The target is polyhydroxyalkanoic acid synthase from Litoribrevibacter albus, possibly a single domain of the enzyme.

Target sequence: MSFDKGQFVENPCFRVECSAFNPRWFSGMAKISVKKDHNLGLEQALKDAEQLALMLADRFDAKYEWKGNKLVFHRTGVKGFLDVTETTLEIHVELALLMRPFKAVVEREIHNYLEKELR

Starting minibinder sequence: SRELILEMAKGAAFAVAIIVVILARSEENRRRRRRGQNGSEERIRRLFRIALRLADRLEPAIIRELERQQQQQ

Predicted structure:
């Protein structure tokens, strides 16, 4: 059961100017956030991130750019960033409202991957 | 329209691929603790293949389902 059931459901993600819940930035869209530790060191992690970004951006018609150690990416319907530090990889993905039916599919496929790969 | 359906399906596949790759990278690193090892390029290619396999299964299924829904109108 959600904590704020009425406002979240009623909020149309189609328009992004309501700041009642997020005075700094609007977040009425579906969001997925993952943070994981690594011990690659900053330089190797940045190299890995860019190699993956190049391959994924080409396959999925996405664009990316670096803002410091943050790899910002976007395409139609999806945007987000990967934040790389000495010890962590943190990814934030925001799905446009039209992608809302796919949030459950995305989460299910991630869960299935974790079950199969982690056994 | 069909163009919108294709873009939405590709977007969903992209979201799955990028998140799975990050999760797989973190888990691989946790298990093996490979730092400075020569296998970094091989690891990246492996992660990319995992992402592509998931996307290749997901994208057409989503496209077919969305086209079916639109045809039923």
């Amino acid at each position: 059961m959600s904590f704020d059931k009425g406002q979240f459901v009623e909020n149309p993600c189609f328009r992004v100017e309501c700041s009642a819940f997020n005075p700094r930035w609007f977040s009425g869209m579906a969001k997925i956030s993952v943070k994981k530790d690594h011990n690659l060191g900053l330089e190797q992690a940045l190299k890995d991130a860019e190699q993956l970004a190049l391959m994924l951006a080409d396959r999925f018609d996405a664009k990316y750019e670096w803002k410091g150690n943050k790899l910002v990416f976007h395409r139609t319907g999806v945007k987000g960033f990967l934040d790389v530090t000495e010890t962590t990889l943190e990814i934030h993905v925001e799905l446009a409202l039209l992608m809302r039916p796919f949030k459950a599919v995305v989460e299910r496929e991630i869960h299935n991957y974790l079950e199969k790969e982690l056994r | 329209s069909r163009e919108l359906i294709l873009e939405m399906a590709k977007g969903a596949a992209f979201a799955v691929a990028i998140i799975v790759v990050i999760l797989a990278r973190s888990e691989e690193n946790r298990r093996r603790r490979r730092r400075g090892q020569n296998g970094s390029e091989e690891r990246i290619r492996r992660l990319f293949r995992i992402a592509l396999r998931l996307a290749d299964r997901l994208e057409p299924a989503i496209i077919r389902e969305l086209e079916r829904q639109q045809q039923q109108q």

All structures and effects on binding described here were predicted by computer, and none was measured.

The first variant changed F to Q at position 14, in the binder's first helix, where the ring lay against target residues F60, A62, F73, R75 and V78. Computed binding went down, and the starting design remained the baseline. The variant could not be placed on the target with confidence. A polar amide was probably a poor substitute for a ring in this largely hydrophobic pocket.

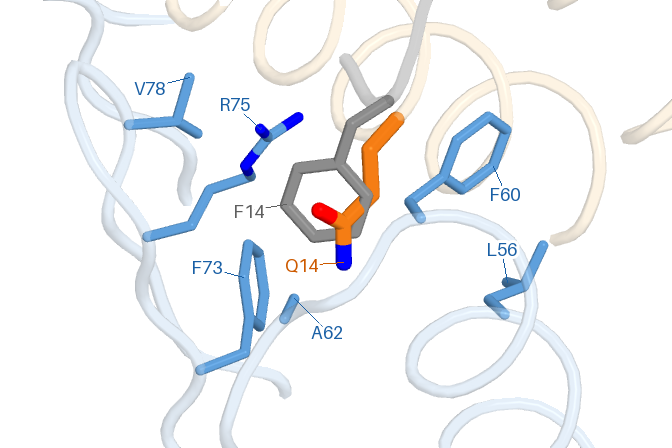
F to Q at position 14, with the old side chain in gray, the new one in orange, and target residues L56, F60, A62, F73, R75 and V78 in blue. These views use one predicted model apiece and draw its polar contacts as dashes; the text goes by what most predictions agree on, which may be fewer bonds.

In the binder's second helix, L66 rested on the target's F102. Changing L to I at position 66 left computed binding about level, so the baseline stood. The isoleucine also reached F102, suggesting that either hydrophobic shape could serve.

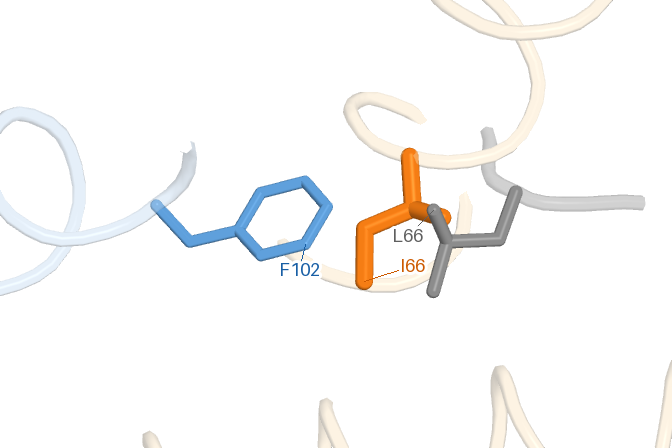
L to I at position 66, beside target F102.

The next mutation, R to T at position 57, replaced a second-helix arginine that sat near the like charge of target K116. It was expected neither to help nor to hurt and was not kept. Threonine made no lasting contact, and any repulsion it relieved was apparently minor.

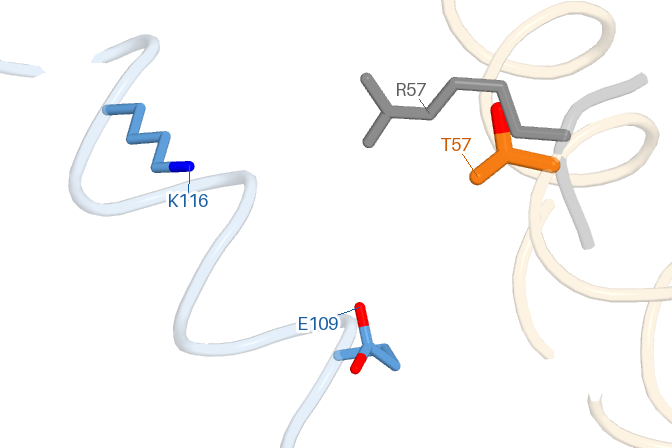
R to T at position 57, with target E109 and K116.

K to Y at position 10 altered a first-helix lysine that lay along the target's F60 and R75 and formed a salt bridge with its D61. This was expected to hurt, and the lysine stayed. No reliable bound structure emerged. Tyrosine could not supply the positive charge for D61, and its rigid ring may have fitted less well than a flexible chain.

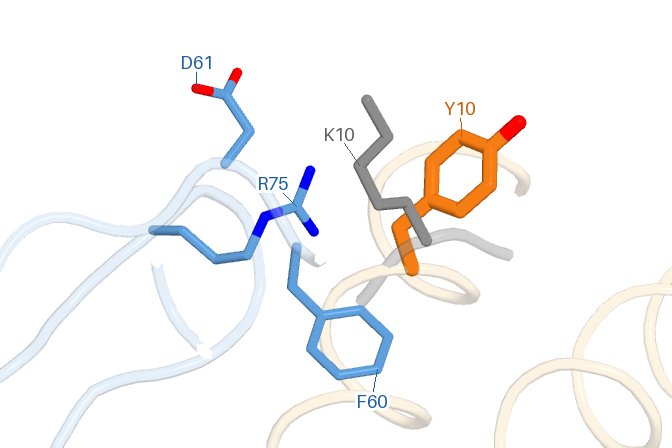
K to Y at position 10, with target F60, D61 and R75.

The binder's neighboring G11 only grazed target R75, V78 and M99. With G to V at position 11, computed binding fell, and the variant was dropped. Its placement on the target was uncertain. The helix may have passed so close to the target here that a branched side chain had no room.

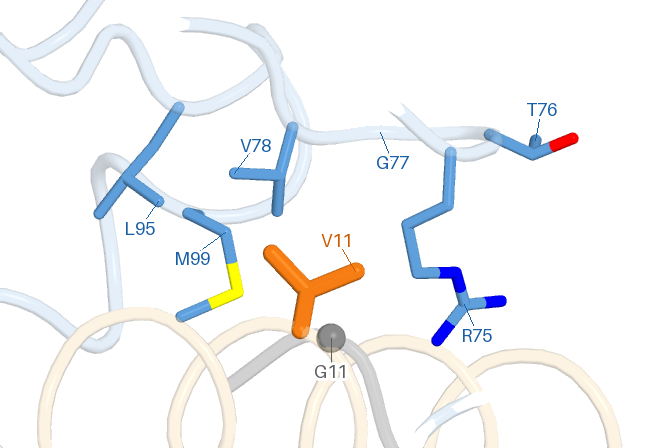
G to V at position 11, among target R75, T76, G77, V78, L95 and M99.

R to K at position 43 exchanged one positive residue for another in the second helix, where the arginine had just brushed target L40. Computed binding went up, and this variant became the baseline. The lysine held no steady contact, so its own interactions did not explain the gain. Elsewhere, binder E27 formed a salt bridge with target K36, while binder M8 and F48 reached target T76 and R59, respectively.

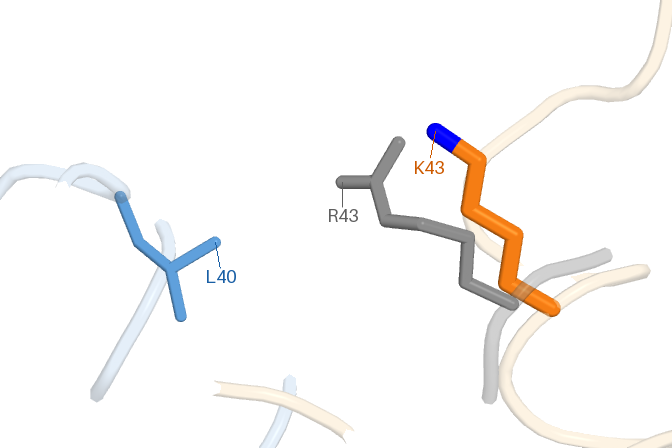
R to K at position 43, near target L40.

Also in the second helix, F48 covered the target's M55, L56 and R59. Changing F to L at position 48 sent computed binding sharply down, and the phenylalanine was retained. Leucine touched target L52 and M55 but no longer L56 or R59. Hydrophobicity alone seemed insufficient, with the ring's breadth probably needed to span this face of the target helix.

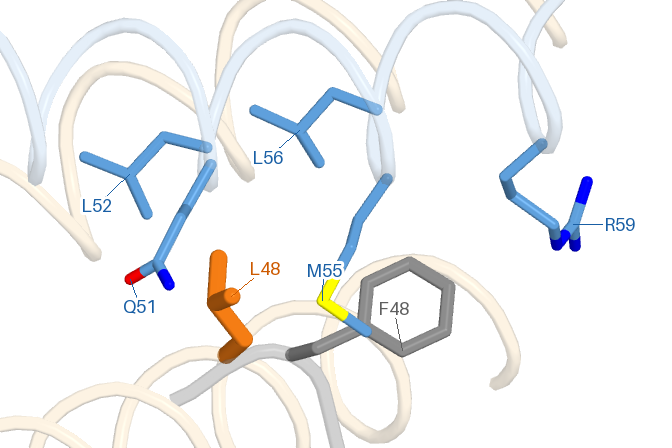
F to L at position 48, with target Q51, L52, M55, L56 and R59.

Toward the end of the first helix, S26 lay against H38 in a target loop. The mutation S to A at position 26 was expected to help, and it joined K43 in the baseline. Alanine settled against target K36 instead. Its methyl group may have suited the aliphatic part of that lysine, and alanine also favors a helix more than serine does.

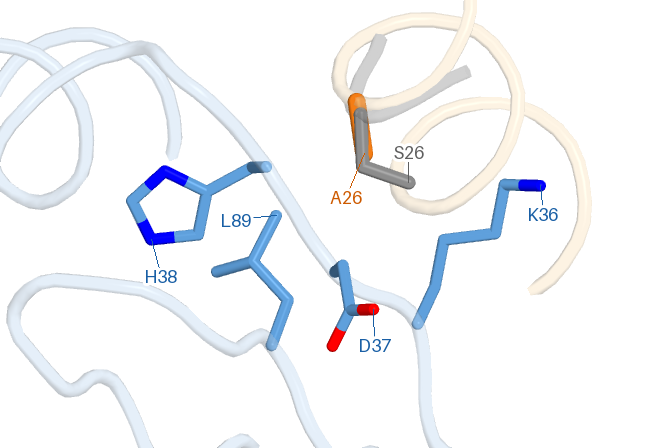
S to A at position 26, with target K36, D37, H38 and L89.

I to M at position 62 changed another second-helix residue in contact with target F102. Computed binding dropped steeply, leaving the baseline as it was. The model found no convincing arrangement of the complex, so the cause was unclear. A long, flexible methionine may have failed to reproduce the compact fit of isoleucine.

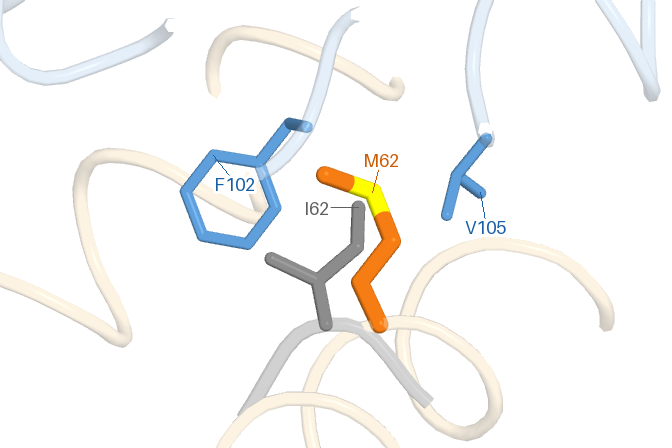
I to M at position 62, beside target F102 and V105.

In this baseline, binder F14 touched target L56 as well as F60, A62, F73, R75 and V78. F to N at position 14 was expected to hurt badly and was discarded. The binder had no well-defined position on the target. Asparagine, polar like glutamine and shorter still, would presumably have left much of the pocket empty.

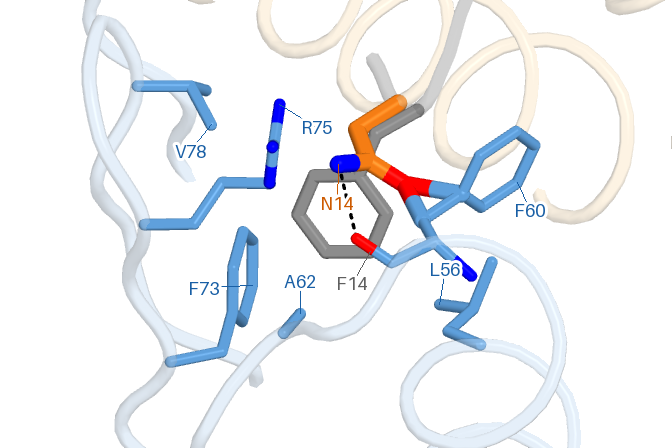
F to N at position 14, with target L56, F60, A62, F73, R75 and V78.

F to D at position 14 put an acid in place of the same ring, within the pocket bordered by target R75. Computed binding went far down, and the baseline was unchanged. Again the bound structure was uncertain. Any attraction to R75 probably could not repay the loss of the ring and the cost of burying a charge.

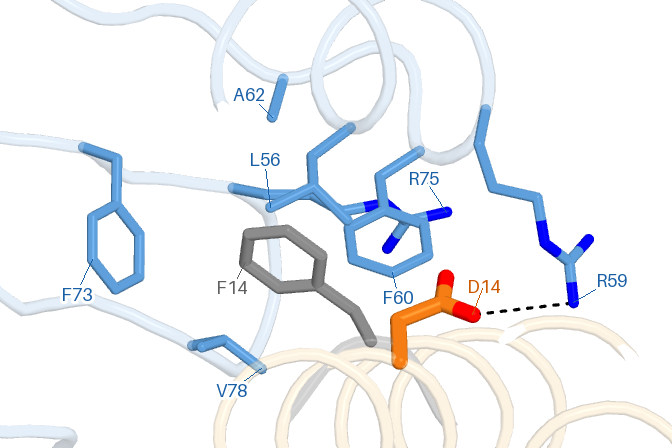
F to D at position 14, with target L56, R59, F60, A62, F73, R75 and V78.

Binder R57 by now formed a salt bridge with target E109. After a change of R to K at position 57, computed binding was essentially the same, and arginine remained. Lysine kept the charge but found no stable partner. Together with the threonine variant, this suggested that the interface depended little on this side chain.

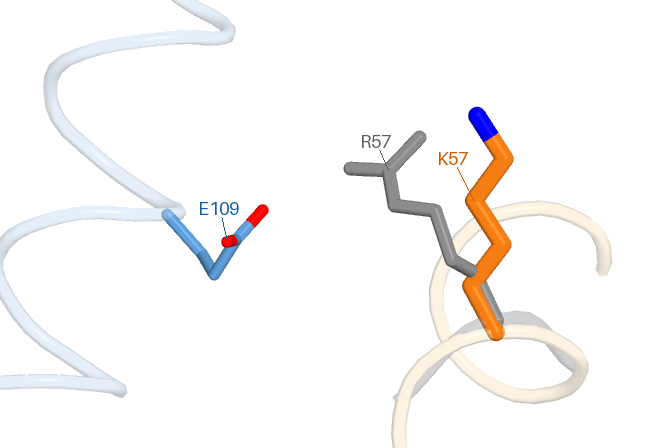
R to K at position 57, beside target E109.

Near the start of the first helix, L4 leaned on the target's L98. L to M at position 4 made no appreciable difference to computed binding and was not adopted. Methionine only skimmed L98, so close packing at this edge of the interface appeared to matter little.

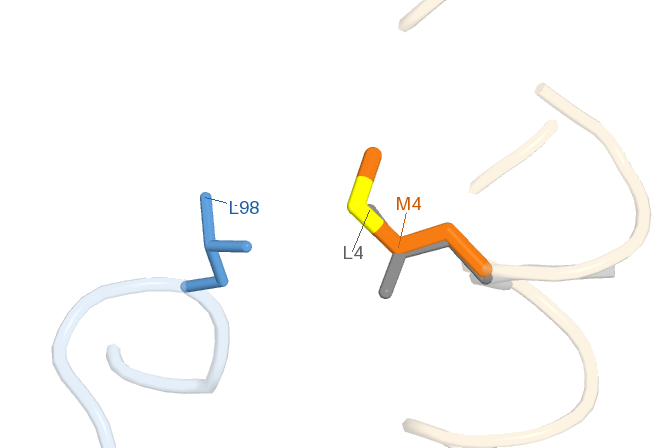
L to M at position 4, beside target L98.

G to F at position 11 placed a ring where the binder's glycine had lightly touched target R75, V78 and M99. A large fall in computed binding followed, and glycine stayed. The complex could not be modelled confidently. As with valine, crowding was the likely cause, and the bigger side chain carried the bigger penalty.

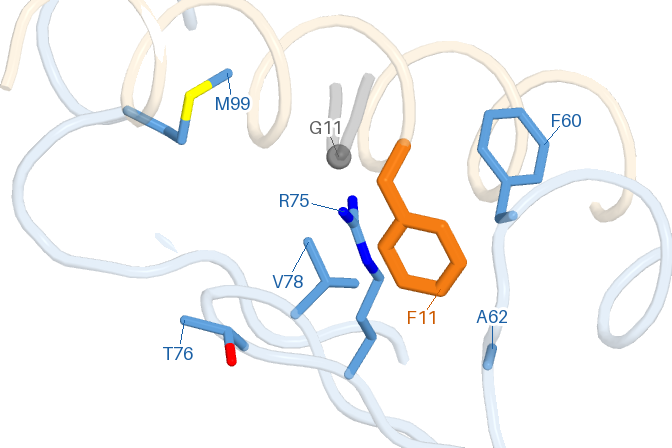
G to F at position 11, among target F60, A62, R75, T76, V78 and M99.

On the second helix, D56 was paired with target R59 in a salt bridge. Lengthening the acid, D to E at position 56, left computed binding roughly where it had been, and the baseline carried on. Glutamate made no persistent contact. The bridge may have been dispensable because it was exposed to water, or because binder E59 could also pair with R59.

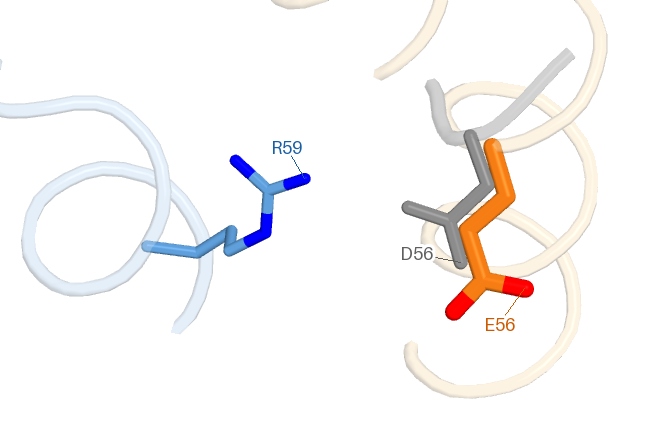
D to E at position 56, beside target R59.

N to S at position 29 shortened a residue at the end of the first helix that hydrogen-bonded to the backbone of target N39 and touched L40. Computed binding rose, making this the new baseline alongside A26 and K43. Serine preserved both interactions and also nestled against N39. The smaller side chain probably allowed a closer approach to the loop.

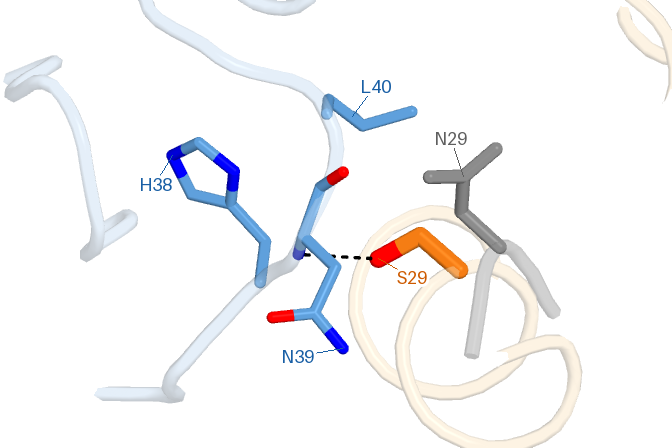
N to S at position 29, with target H38, N39 and L40.

F to L at position 14 offered a nonpolar replacement for the binder ring lying against target F60, A62, F73, R75 and V78. It was expected to hurt severely and was set aside. Leucine touched target L56, F60 and R75 but missed A62, F73 and V78, and binder K10 lost its packing and its salt bridge to target D61. Taken with the polar substitutions, this suggested that the pocket needed the ring's size and shape as well as its hydrophobicity.

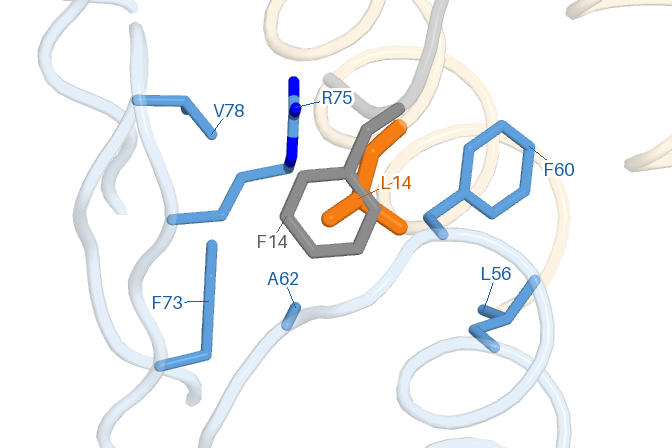
F to L at position 14, with target L56, F60, A62, F73, R75 and V78.

A12, in the first helix, made only glancing contact with target M99 and V106. With A to D at position 12, computed binding declined, so alanine was kept. Aspartate touched target L95 and L97 and hydrogen-bonded to the backbone of A96 and L97. Meanwhile, binder M8 came away from target L98 and M99, and the bridge from binder K10 to target D61 broke. Accommodating a charge in these hydrophobic surroundings seemed to cost more than the new bonds returned.

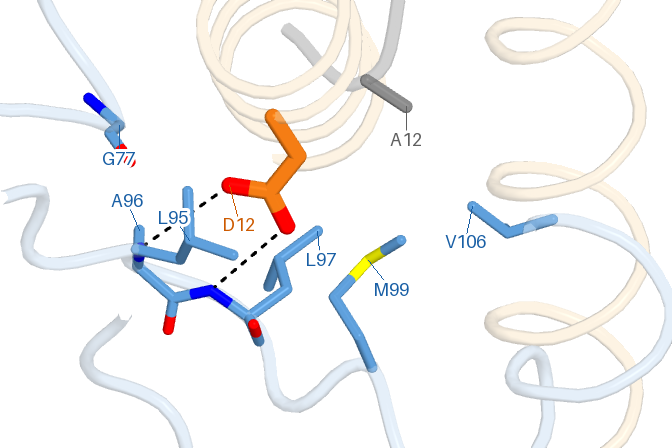
A to D at position 12, with target G77, L95, A96, L97, M99 and V106.

A to V at position 12 enlarged that same alanine, near target M99 and V106, without adding charge. Computed binding went up, and the mutation entered the baseline. Valine packed against target F102, and binder A15 gained contact with target V106. A little more nonpolar bulk probably filled space that alanine had left open.

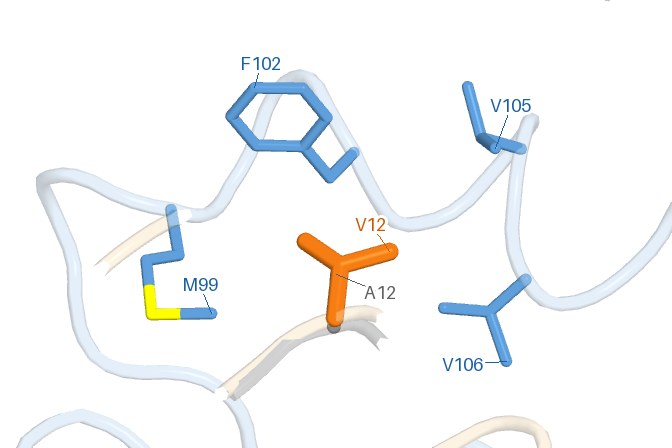
A to V at position 12, with target M99, F102, V105 and V106.

That variant was the best overall, combining A to V at position 12, S to A at position 26, N to S at position 29 and R to K at position 43. Its computed binding was far above that of the starting design, and its interface was predicted with confidence.

Final minibinder sequence: SRELILEMAKGVAFAVAIIVVILARAEESRRRRRRGQNGSEEKIRRLFRIALRLADRLEPAIIRELERQQQQQ

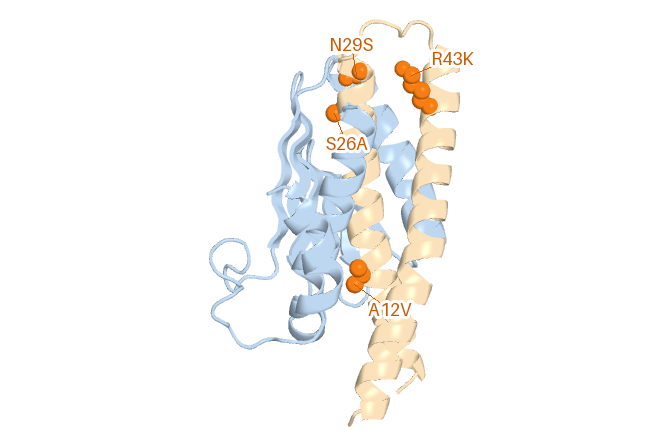
The whole final complex, with the target in pale blue, the binder in pale orange and the side chains that differ from the start as orange spheres.

For this target, the predictions favored a closely fitted hydrophobic face on the binder's first helix, supported by the second. They called for phenylalanine at position 14, against target F60, F73 and V78, and at position 48, across target M55, L56 and R59. Around target F102, they preferred valine at position 12 and isoleucine at 62, and accepted leucine or isoleucine at 66. Binder M8, I18, I19, V20, I22 and L23 also made hydrophobic contacts, though their side chains were never varied.

Around this core, the predictions favored glycine at position 11, lysine at 10 to pair with target D61, and small residues at 26 and 29, with serine at 29 keeping a hydrogen bond to the target loop. Lysine was preferred at 43 for no clear structural reason, while positions 4, 56 and 57 tolerated the changes tried. The changes to avoid, by these predictions, were polar residues at 14, an acid at 12, leucine in place of either phenylalanine, added bulk at 11, tyrosine at 10 and methionine at 62.